Fitting a nanobody to a DUF861 protein

A surface that mixes oily and charged side chains poses an awkward problem. Covering the oily ones is favorable, but covering a charge strips away its water, a cost that needs repaying with a polar partner. Our target, a DUF861 domain-containing protein from Eubacteriales, offers such a site, with aromatic rings set among glutamates.

The target sequence: MGEKAMKKLICLSDVKGLHSENKKDVYIEEGTIITPAARDYVKLNNMVFVERKEECKMMDKLDVAGLSKEDLYKILKVLVDRGLLDVETKPYQAEKSGNGFKLVRGNTAKLEALFPDTNGDKVKYVELIHAEDSPMQSGYFTIDRSCFKTTTEIFETYYIVEGVLDIKVNGNKFRAYKGDVLSIPKGSEIECSSEGFVNIFYTCGDK

The starting nanobody, numbered sequentially along its chain: DVQLVESGGGLVQPGGSLRLSCAASESILSLPSVAWYRQGPGEQRELVAVIINRFGPRYADSVKGRFTISRDNAKNMVYLLMSNLRPEDTAVYYCNRRNKSPWGQGTQVTVSS

A model of the two together, with the target as the first chain:
Amino acid sequence: MGEKAMKKLICLSDVKGLHSENKKDVYIEEGTIITPAARDYVKLNNMVFVERKEECKMMDKLDVAGLSKEDLYKILKVLVDRGLLDVETKPYQAEKSGNGFKLVRGNTAKLEALFPDTNGDKVKYVELIHAEDSPMQSGYFTIDRSCFKTTTEIFETYYIVEGVLDIKVNGNKFRAYKGDVLSIPKGSEIECSSEGFVNIFYTCGDK
Amino acid sequence: DVQLVESGGGLVQPGGSLRLSCAASESILSLPSVAWYRQGPGEQRELVAVIINRFGPRYADSVKGRFTISRDNAKNMVYLLMSNLRPEDTAVYYCNRRNKSPWGQGTQVTVSS
């Protein structure tokens, strides 16, 4: 009860005890010896051995011998896609303080496609400042020889970081260049495009 | 974290319509996106539709023109209006913040005669 020591040896009686309590998970530590009888019993009764480690230490100590980096990425992607692994991997690195300050290292930001499609890398975005951080959200989006249409549901400001943006606003066409700033009212029908590449910093908020 | 709760599932005939609801514990404008997923028996969970705060709705090809995702900011709700339903749309439907744990219980949609 108040004892925290894990057994170094798991015998049949240990797993039978857990099974009789309707416990399907047999928690073990690194180096735990499991008898063949205990192992067989766990298999036959749909139980599972679970190695108890801190998540941070587990990630630091992951042994990838025999696995390529590419193999590891595939495994992690499958696990996350299936909801079998809840890994809090932010698409950026940031520093926070207790008063709500947040600094995002922009050169660490990884953009993702708006939606999987046959040409899925053409419009990408990353949100860096979330609603839980600030009443105004911020991030980047990029367009690579493509377009998208939307109707704004919130006031938005764009800053053109690089490249050229073609934008149609309620049927009227404009072209914006590096350094330009756009104010886009709530409820605007917009079509954003680029004949090449454009990187846009955006900010938006509920008010 | 914001909690999302699904409702509105049921039994419907082929060609019928059904509206699913996703209630948020906080303002839905505070979320970068809200998505509907579905999972049929023995299948992987698949993305069906997403409403992205600034980019509007996007849909899987299998449901384009039949499903509409929308939100009601005053009620703090996200909806999935499903029309012209087919037997292959039978699944448990989940709303989620882009494949993040924890998942809700989901809401069952069954399309059969």
């Amino acid at each position: 009860m108040g004892e925290k020591a894990m057994k170094k040896l798991i015998c049949l009686s240990d797993v039978k005890g857990l099974h009789s309590e309707n416990k399907k998970d047999v928690y073990i530590e690194e180096g735990t010896i499991i008898t063949p009888a205990a192992r067989d019993y766990v298999k036959l009764n749909n139980m599972v051995f679970v190695e108890r480690k801190e998540e941070c230490k587990m990630m630091d100590k992951l042994d990838v011998a025999g696995l390529s980096k590419e193999d590891l990425y595939k495994i992690l992607k499958v696990l996350v896609d299936r909801g079998l692994l809840d890994v809090e991997t932010k698409p950026y690195q940031a520093e926070k303080s207790g008063n709500g300050f947040k600094l995002v290292r922009g050169n660490t930001a990884k953009l993702e496609a708006l939606f999987p499609d046959t040409n899925g890398d053409k419009v990408k975005y990353v949100e860096l400042i979330h609603a839980e951080d600030s009443p105004m959200q911020s991030g980047y989006f990029t367009i690579d020889r493509s377009c998208f249409k939307t109707t704004t549901e919130i006031f938005e400001t764009y800053y053109i970081v690089e490249g050229v943006l073609d934008i149609k606003v309620n049927g009227n066409k404009f072209r914006a260049y590096k350094g330009d700033v756009l104010s886009i009212p709530k409820g605007s029908e917009i079509e954003c495009s680029s004949e090449g590449f454009v990187n846009i910093f955006y900010t938006c908020g509920d008010k | 974290d914001v909690q999302l709760v699904e409702s509105g599932g049921g039994l419907v005939q082929p060609g019928g319509s059904l509206r699913l609801s996703c209630a948020a514990s906080e303002s839905i404008l505070s979320l970068p996106s809200v998505a509907w997923y579905r999972q049929g028996p023995g299948e992987q969970r698949e993305l069906v539709a997403v409403i992205i705060n600034r980019f509007g709705p996007r849909y899987a090809d299998s449901v384009k023109g039949r499903f509409t995702i929308s939100r009601d900011n005053a009620k703090n709700m996200v909806y999935l209006l499903m029309s012209n339903l087919r037997p292959e749309d039978t699944a448990v439907y989940y709303c989620n913040r882009r494949n993040k744990s924890p998942w809700g219980q989901g809401t069952q949609v069954t399309v059969s005669s």

All structures and shifts in binding here are computed, and none has been checked by experiment. Each mutant is compared with the template, the best design so far. Changes are always in the binder, and the residues they touch belong to the target.

Q: Phe55, in the binder's CDR2 loop, rests against Leu114, Tyr125, Phe141 and Phe148, and its backbone hydrogen-bonds to Thr150. Could alanine in its place cost some predicted grip?

A: Yes, the predicted grip loosens, and no reliable pose emerges. A methyl group probably leaves too much of this oily pocket empty.

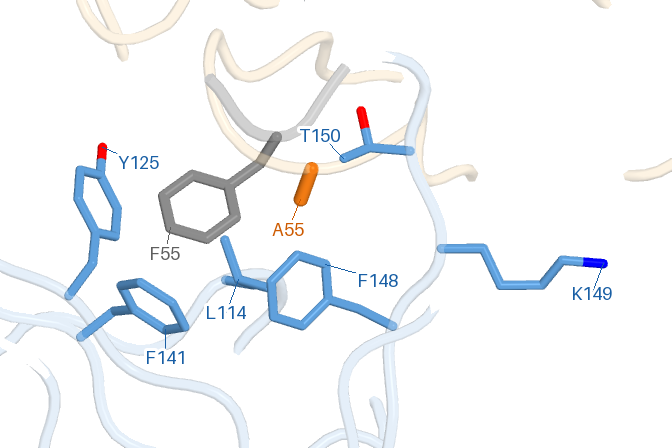
Alanine in place of Phe55 near the target's Tyr125 and Phe148, with the old side chain gray, the new one orange and target residues blue. Throughout, dashed lines are the polar contacts of just the one model drawn; the text counts only contacts that most of the models share.

Q: What's the call on glycine in place of that same Phe55: keep, cut or indifferent?

A: Cut; predicted binding worsens, with no dependable pose. Glycine offers the pocket no side chain and may also slacken the loop.

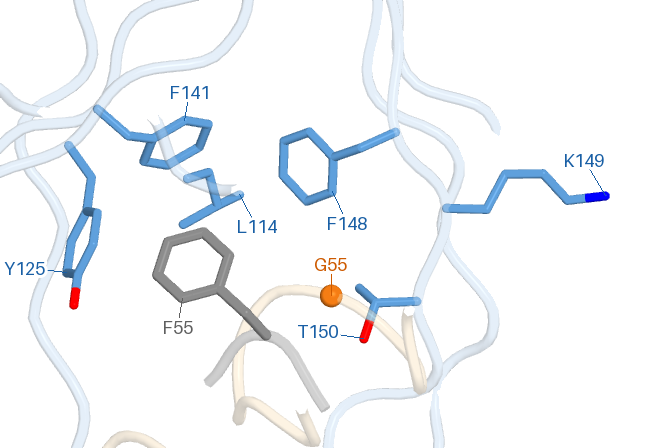
Glycine in place of Phe55, near the target's Leu114 and Phe141.

Q: In CDR2, Arg54 touches Phe141 and Tyr202, pairs with Glu156 and hydrogen-bonds to Tyr158, while Arg58 leans on Phe115 and Tyr59 grazes it. What are lysine in place of Arg54, methionine for Phe55, alanine for Arg58 and isoleucine for Tyr59 likely to do to binding?

A: Likely diminish it. The placement is uncertain, and no single change can be blamed.

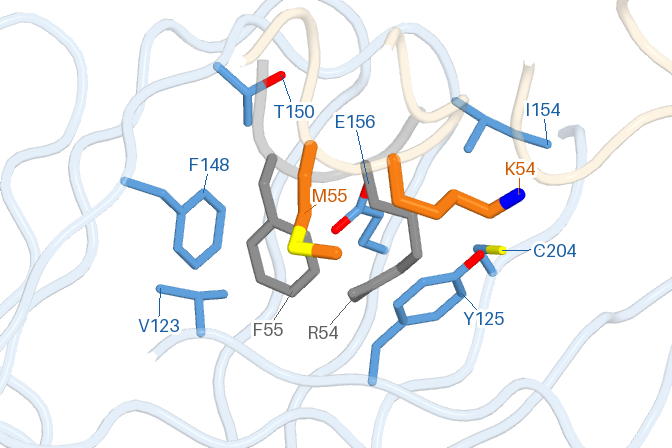
Lysine and methionine in place of Arg54 and Phe55, near the target's Glu156 and Tyr125.

Q: Ser30 in CDR1 brushes Ala131, and Gly56 in CDR2 brushes Thr150. Is predicted binding gained or reduced with methionine in place of Ser30 and tryptophan in place of Gly56?

A: Reduced, with no trustworthy pose. A large ring may crowd the loop, though methionine could also be responsible.

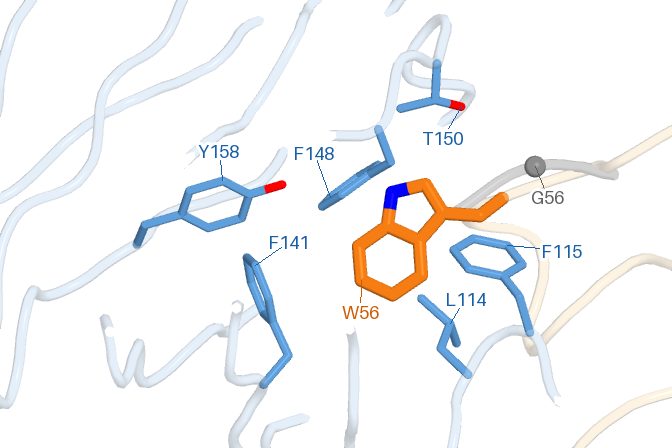
Tryptophan in place of Gly56, near the target's Phe148 and Thr150.

Q: Arg58 and Tyr59 both border Phe115. Do phenylalanine in place of Arg58 and glycine in place of Tyr59 make a better predicted binder?

A: No, it's on par, so the template stays. Phe58 covers Leu114 as well as Phe115, while contacts elsewhere come and go. Tyrosine's ring seems dispensable in this combination.

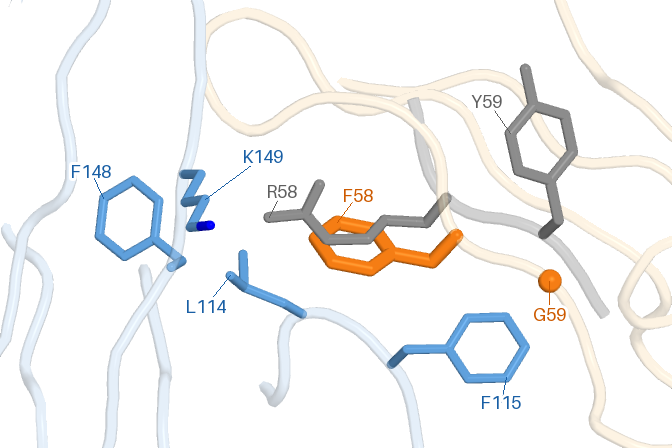
Phenylalanine and glycine in place of Arg58 and Tyr59, near the target's Leu114 and Phe115.

Q: Leu29 in CDR1 barely reaches Ala131 and Asp206. Does lysine in its place, with glutamine in place of the pocket's Phe55, strengthen or weaken the modelled complex?

A: It weakens it, leaving no credible pose. A polar amide plausibly suits the pocket poorly, but lysine's effect can't be separated out.

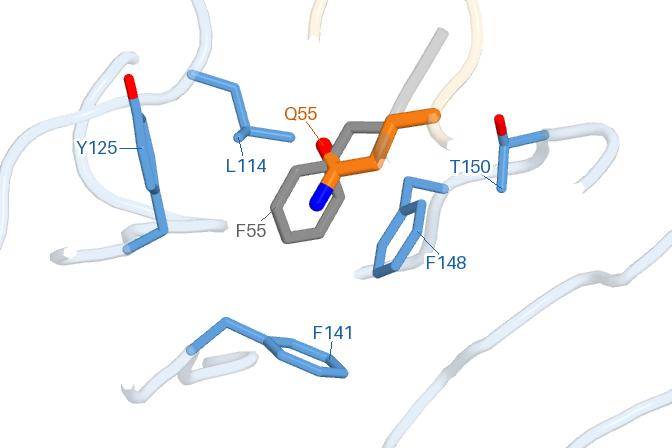
Glutamine in place of Phe55 near the target's Tyr125 and Phe141, with the mutant overlaid on the template's pose.

Q: Could asparagine alone in place of Phe55, among its oily neighbors, cost some predicted grip?

A: Yes, the predicted grip loosens and the pose is unresolved. The amide would probably give up water without finding good replacement partners.

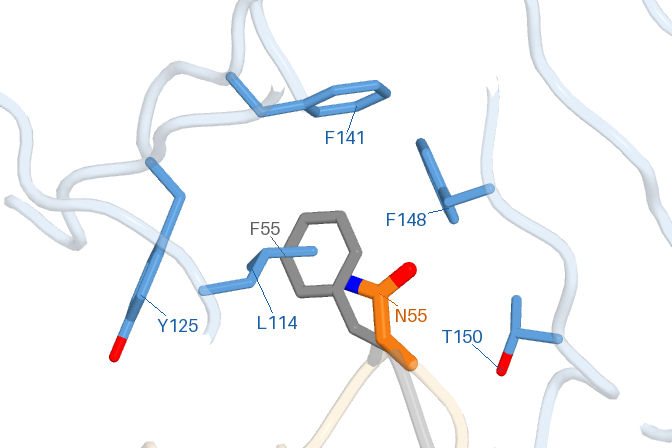
Asparagine in place of Phe55 near the target's Leu114 and Phe148, with the mutant overlaid on the template's pose.

Q: Gly56 skims Thr150, and Tyr59 skims Phe115. Keep, cut or indifferent on leucine in place of Gly56 with arginine in place of Tyr59?

A: Cut; predicted binding worsens, without a convincing pose. Position 56 may need glycine's smallness or backbone freedom, although it again changes in company.

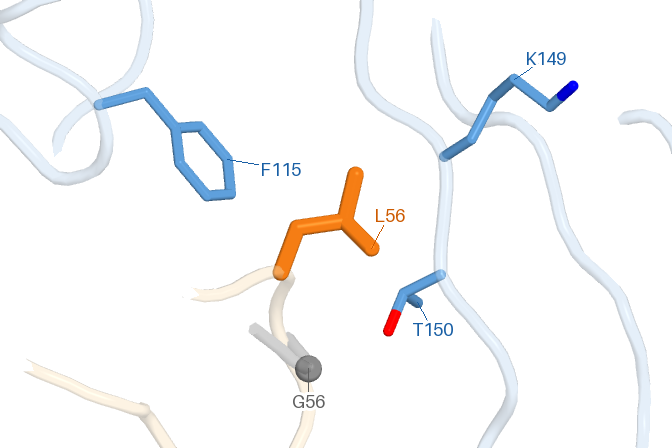
Leucine in place of Gly56, near the target's Lys149 and Thr150.

Q: In CDR3, Arg98 pairs with Glu112 and hydrogen-bonds to Tyr125 and the Ala113 backbone, while Asn99 has no steady contact. What's likely to happen to binding with isoleucine in place of Arg98, phenylalanine for Asn99, asparagine for the peripheral Leu29 and tyrosine for Arg54, the partner of Glu156?

A: It likely diminishes, and no clear pose forms. Removing the arginines' salt bridges is one possible cause.

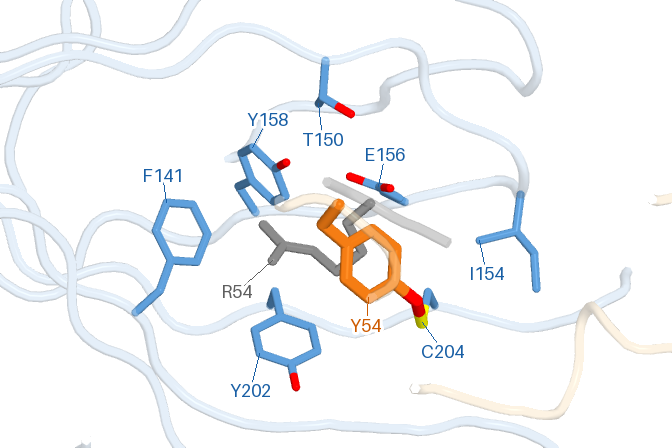
Tyrosine in place of Arg54, near the target's Glu156 and Tyr202.

Q: Ile52 in CDR2 sits against Leu114. Is predicted binding gained or reduced with valine in place of Ile52 and lysine in place of Arg98, the partner of Glu112?

A: Gained, and this becomes the template. Val52 touches both Leu114 and Tyr125. Lys98 keeps the salt bridge without arginine's other hydrogen bonds, and Arg58 picks up Asp121 and the Cys147 backbone. The pair may let the loops settle more comfortably.

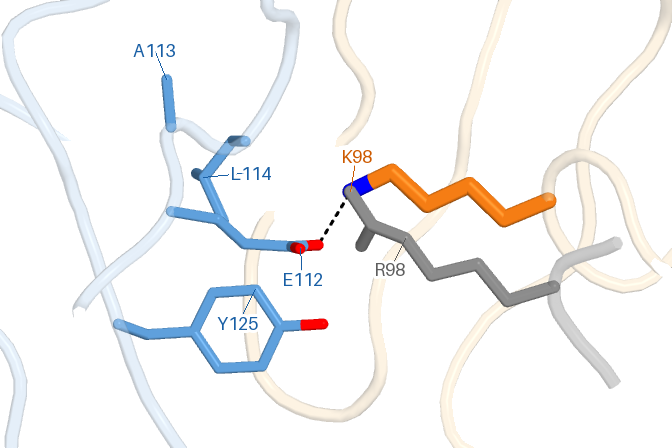
Lysine in place of Arg98, near the target's Glu112 and Tyr125.

Q: Arg54 now pairs with Glu127 and touches Glu156, Tyr202 and Cys204, while Arg58 pairs with Asp121 and touches Leu114, Phe115 and Val123. Pro32 and Val34 in CDR1 lack steady contacts. Do aspartate in place of Pro32, methionine for Val34, valine for Arg54 and glutamine for Arg58 make a better predicted binder?

A: Yes, and they carry forward. The pose shifts: Val54 meets Phe141, Tyr158 and Tyr202, Gln58 hydrogen-bonds to the Lys149 backbone, and binder Arg97 pairs with Glu132. Met34 stays clear of the target. Better oily packing may offset the lost salt bridges and Asp32's closeness to the like-charged Glu127, but no change is isolated.

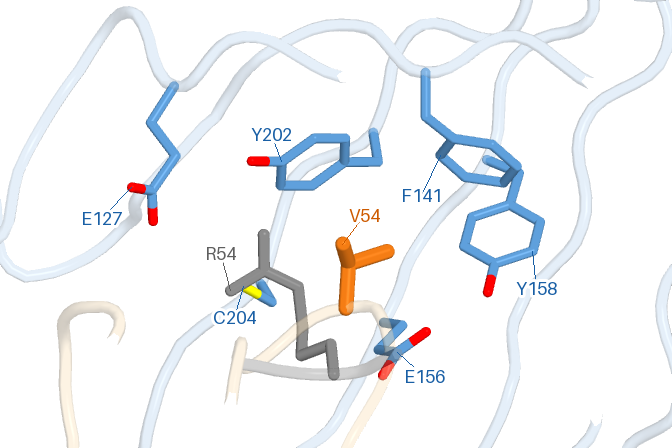
Valine in place of Arg54, near the target's Phe141, Tyr158 and Tyr202.

Q: Lys98 binds Glu112 and Tyr125, and nearby Lys100 hydrogen-bonds to His130. Do tyrosine in place of Lys98 and leucine in place of Lys100 strengthen or weaken the modelled complex?

A: They weaken it. Tyr98 lies against Leu114 and Tyr125 and hydrogen-bonds to the Leu114 backbone, and Leu100 touches Lys90. This apparently fails to repay the lysines' lost polar bonds.

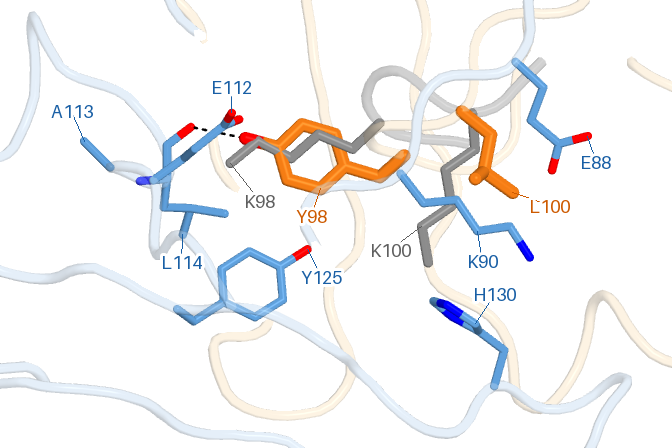
Tyrosine and leucine in place of Lys98 and Lys100, near the target's Glu112 and Lys90.

Q: Asp32 lies near Glu127, Phe55 fills its pocket, Gly56 grazes Thr150 and Arg97 pairs with Glu132. Could asparagine in place of Asp32, valine for Phe55, histidine for Gly56 and asparagine for Arg97 cost some predicted grip?

A: Yes, the predicted grip loosens sharply, with no reliable pose. Valine may be too short for the pocket, though the other changes could contribute.

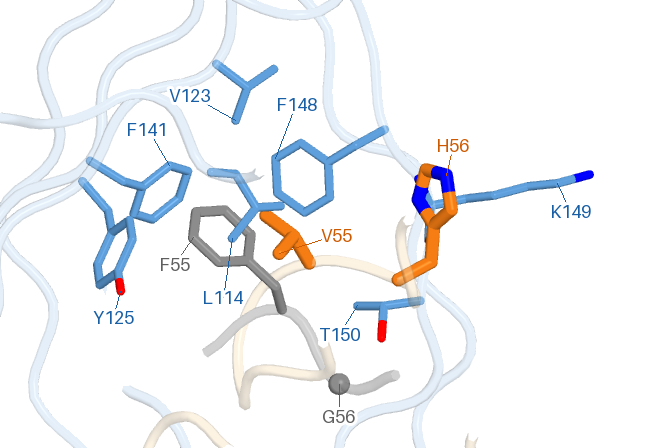
Valine and histidine in place of Phe55 and Gly56, near the target's Phe148 and Thr150.

Q: What's the call on phenylalanine alone in place of Lys98, which holds Glu112 and Tyr125?

A: Cut; predicted binding worsens. The ring contacts Leu114 and Tyr125, but the salt bridge goes, along with hydrogen bonds from binder Ser33 and Gln58. Charge seems worth more than packing here.

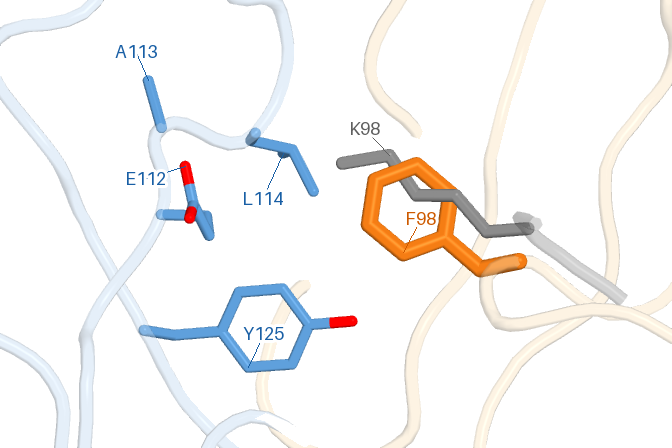
Phenylalanine in place of Lys98, near the target's Glu112 and Leu114.

Q: Leu29 now has no steady contact, and Asn53 in CDR2 only brushes Gln137, Ile154, Glu156 and Cys204. What are alanine in place of Leu29 and arginine in place of Asn53 likely to do to binding?

A: Likely enhance it, giving a new template. In a shifted pose, Arg53 pairs with Glu127, hydrogen-bonds to Gln137 and touches Cys204, while Arg97 releases Glu132. Ala29 makes no steady contact, so arginine is the likelier contributor, though it isn't tested alone.

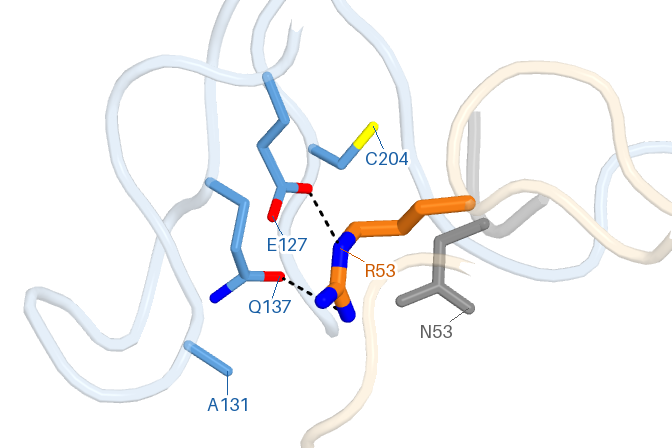
Arginine in place of Asn53 near the target's Glu127 and Gln137, with the old binder overlaid on the new pose.

Q: Phe55 now touches Leu114, Val123, Tyr125, Phe141 and Phe148, with its backbone bonded to Thr150. Is predicted binding gained or reduced with leucine in its place?

A: Gained, and leucine joins the template. It keeps those oily neighbors, though not the backbone bond, and binder Val50 reaches Leu114. The pocket appears to reward a well-shaped hydrophobic group, aromatic or not.

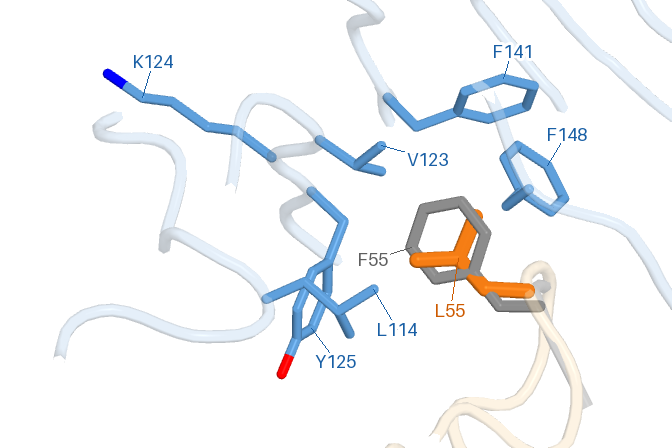
Leucine in place of Phe55, near the target's Val123, Tyr125 and Phe148.

Q: Ser30 lightly touches Ala131 and Glu132. Does asparagine in its place make a better predicted binder?

A: No, they're on par, and serine stays. Asn30 settles against Ala131, a contact that seems to add little.

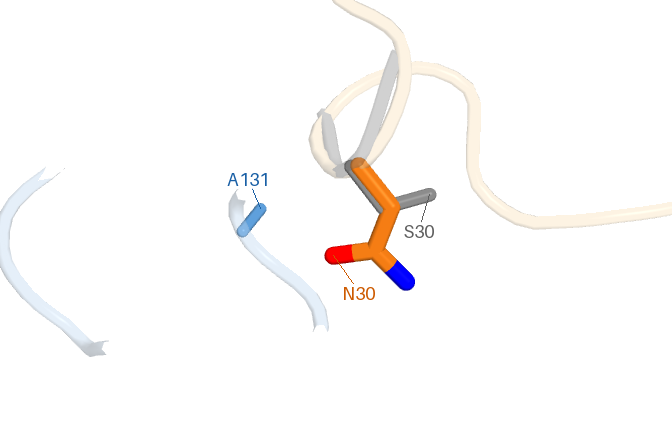
Asparagine in place of Ser30 near the target's Ala131, with the old binder overlaid on the new pose.

Q: Lys100 now lacks a steady contact. Does arginine in its place, with asparagine again in place of Ser30 beside Ala131, strengthen or weaken the modelled complex?

A: Neither, so the template stands. Asn30 meets Ala131 and Arg100 merely grazes Glu88, both probably too peripheral to matter.

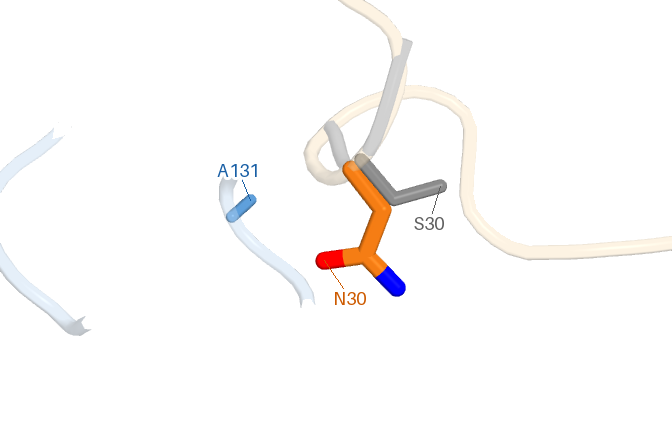
Asparagine in place of Ser30, beside the target's Ala131.

The best design is the template carrying Leu55, predicted to bind far better than the start, in a confidently modelled pose.

Its sequence: DVQLVESGGGLVQPGGSLRLSCAASESIASLDSMAWYRQGPGEQRELVAVIVRVLGPQYADSVKGRFTISRDNAKNMVYLLMSNLRPEDTAVYYCNRKNKSPWGQGTQVTVSS

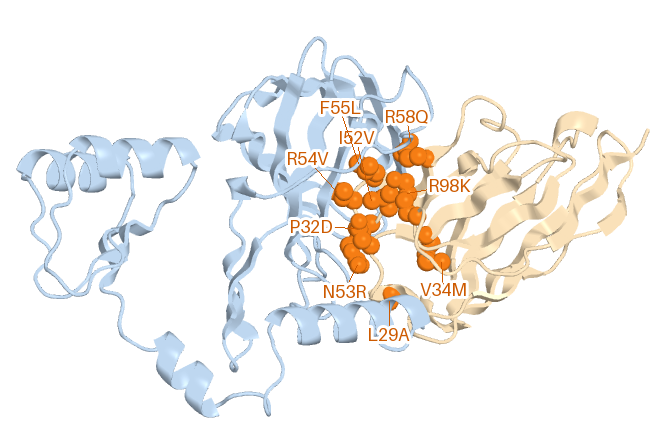
The final complex, with the target pale blue, the binder pale orange and side chains that differ from the start as orange spheres.

The predictions favor an oily center built on CDR2. Binder position 55 needs a substantial hydrophobic side chain, with leucine the best tried, against the target's Leu114, Val123, Tyr125, Phe141 and Phe148. Binder valines at 50, 52 and 54 extend that surface, while Gln58 and the framework's Leu47 and Ala60 cover the target's Phe115.

Around this center, they favor positive charges at binder positions 98 and 53, facing the target's Glu112 and Glu127. They argue against tiny or polar residues at 55, aromatic rings at 98 and, less certainly, anything bulky in place of the binder's Gly56.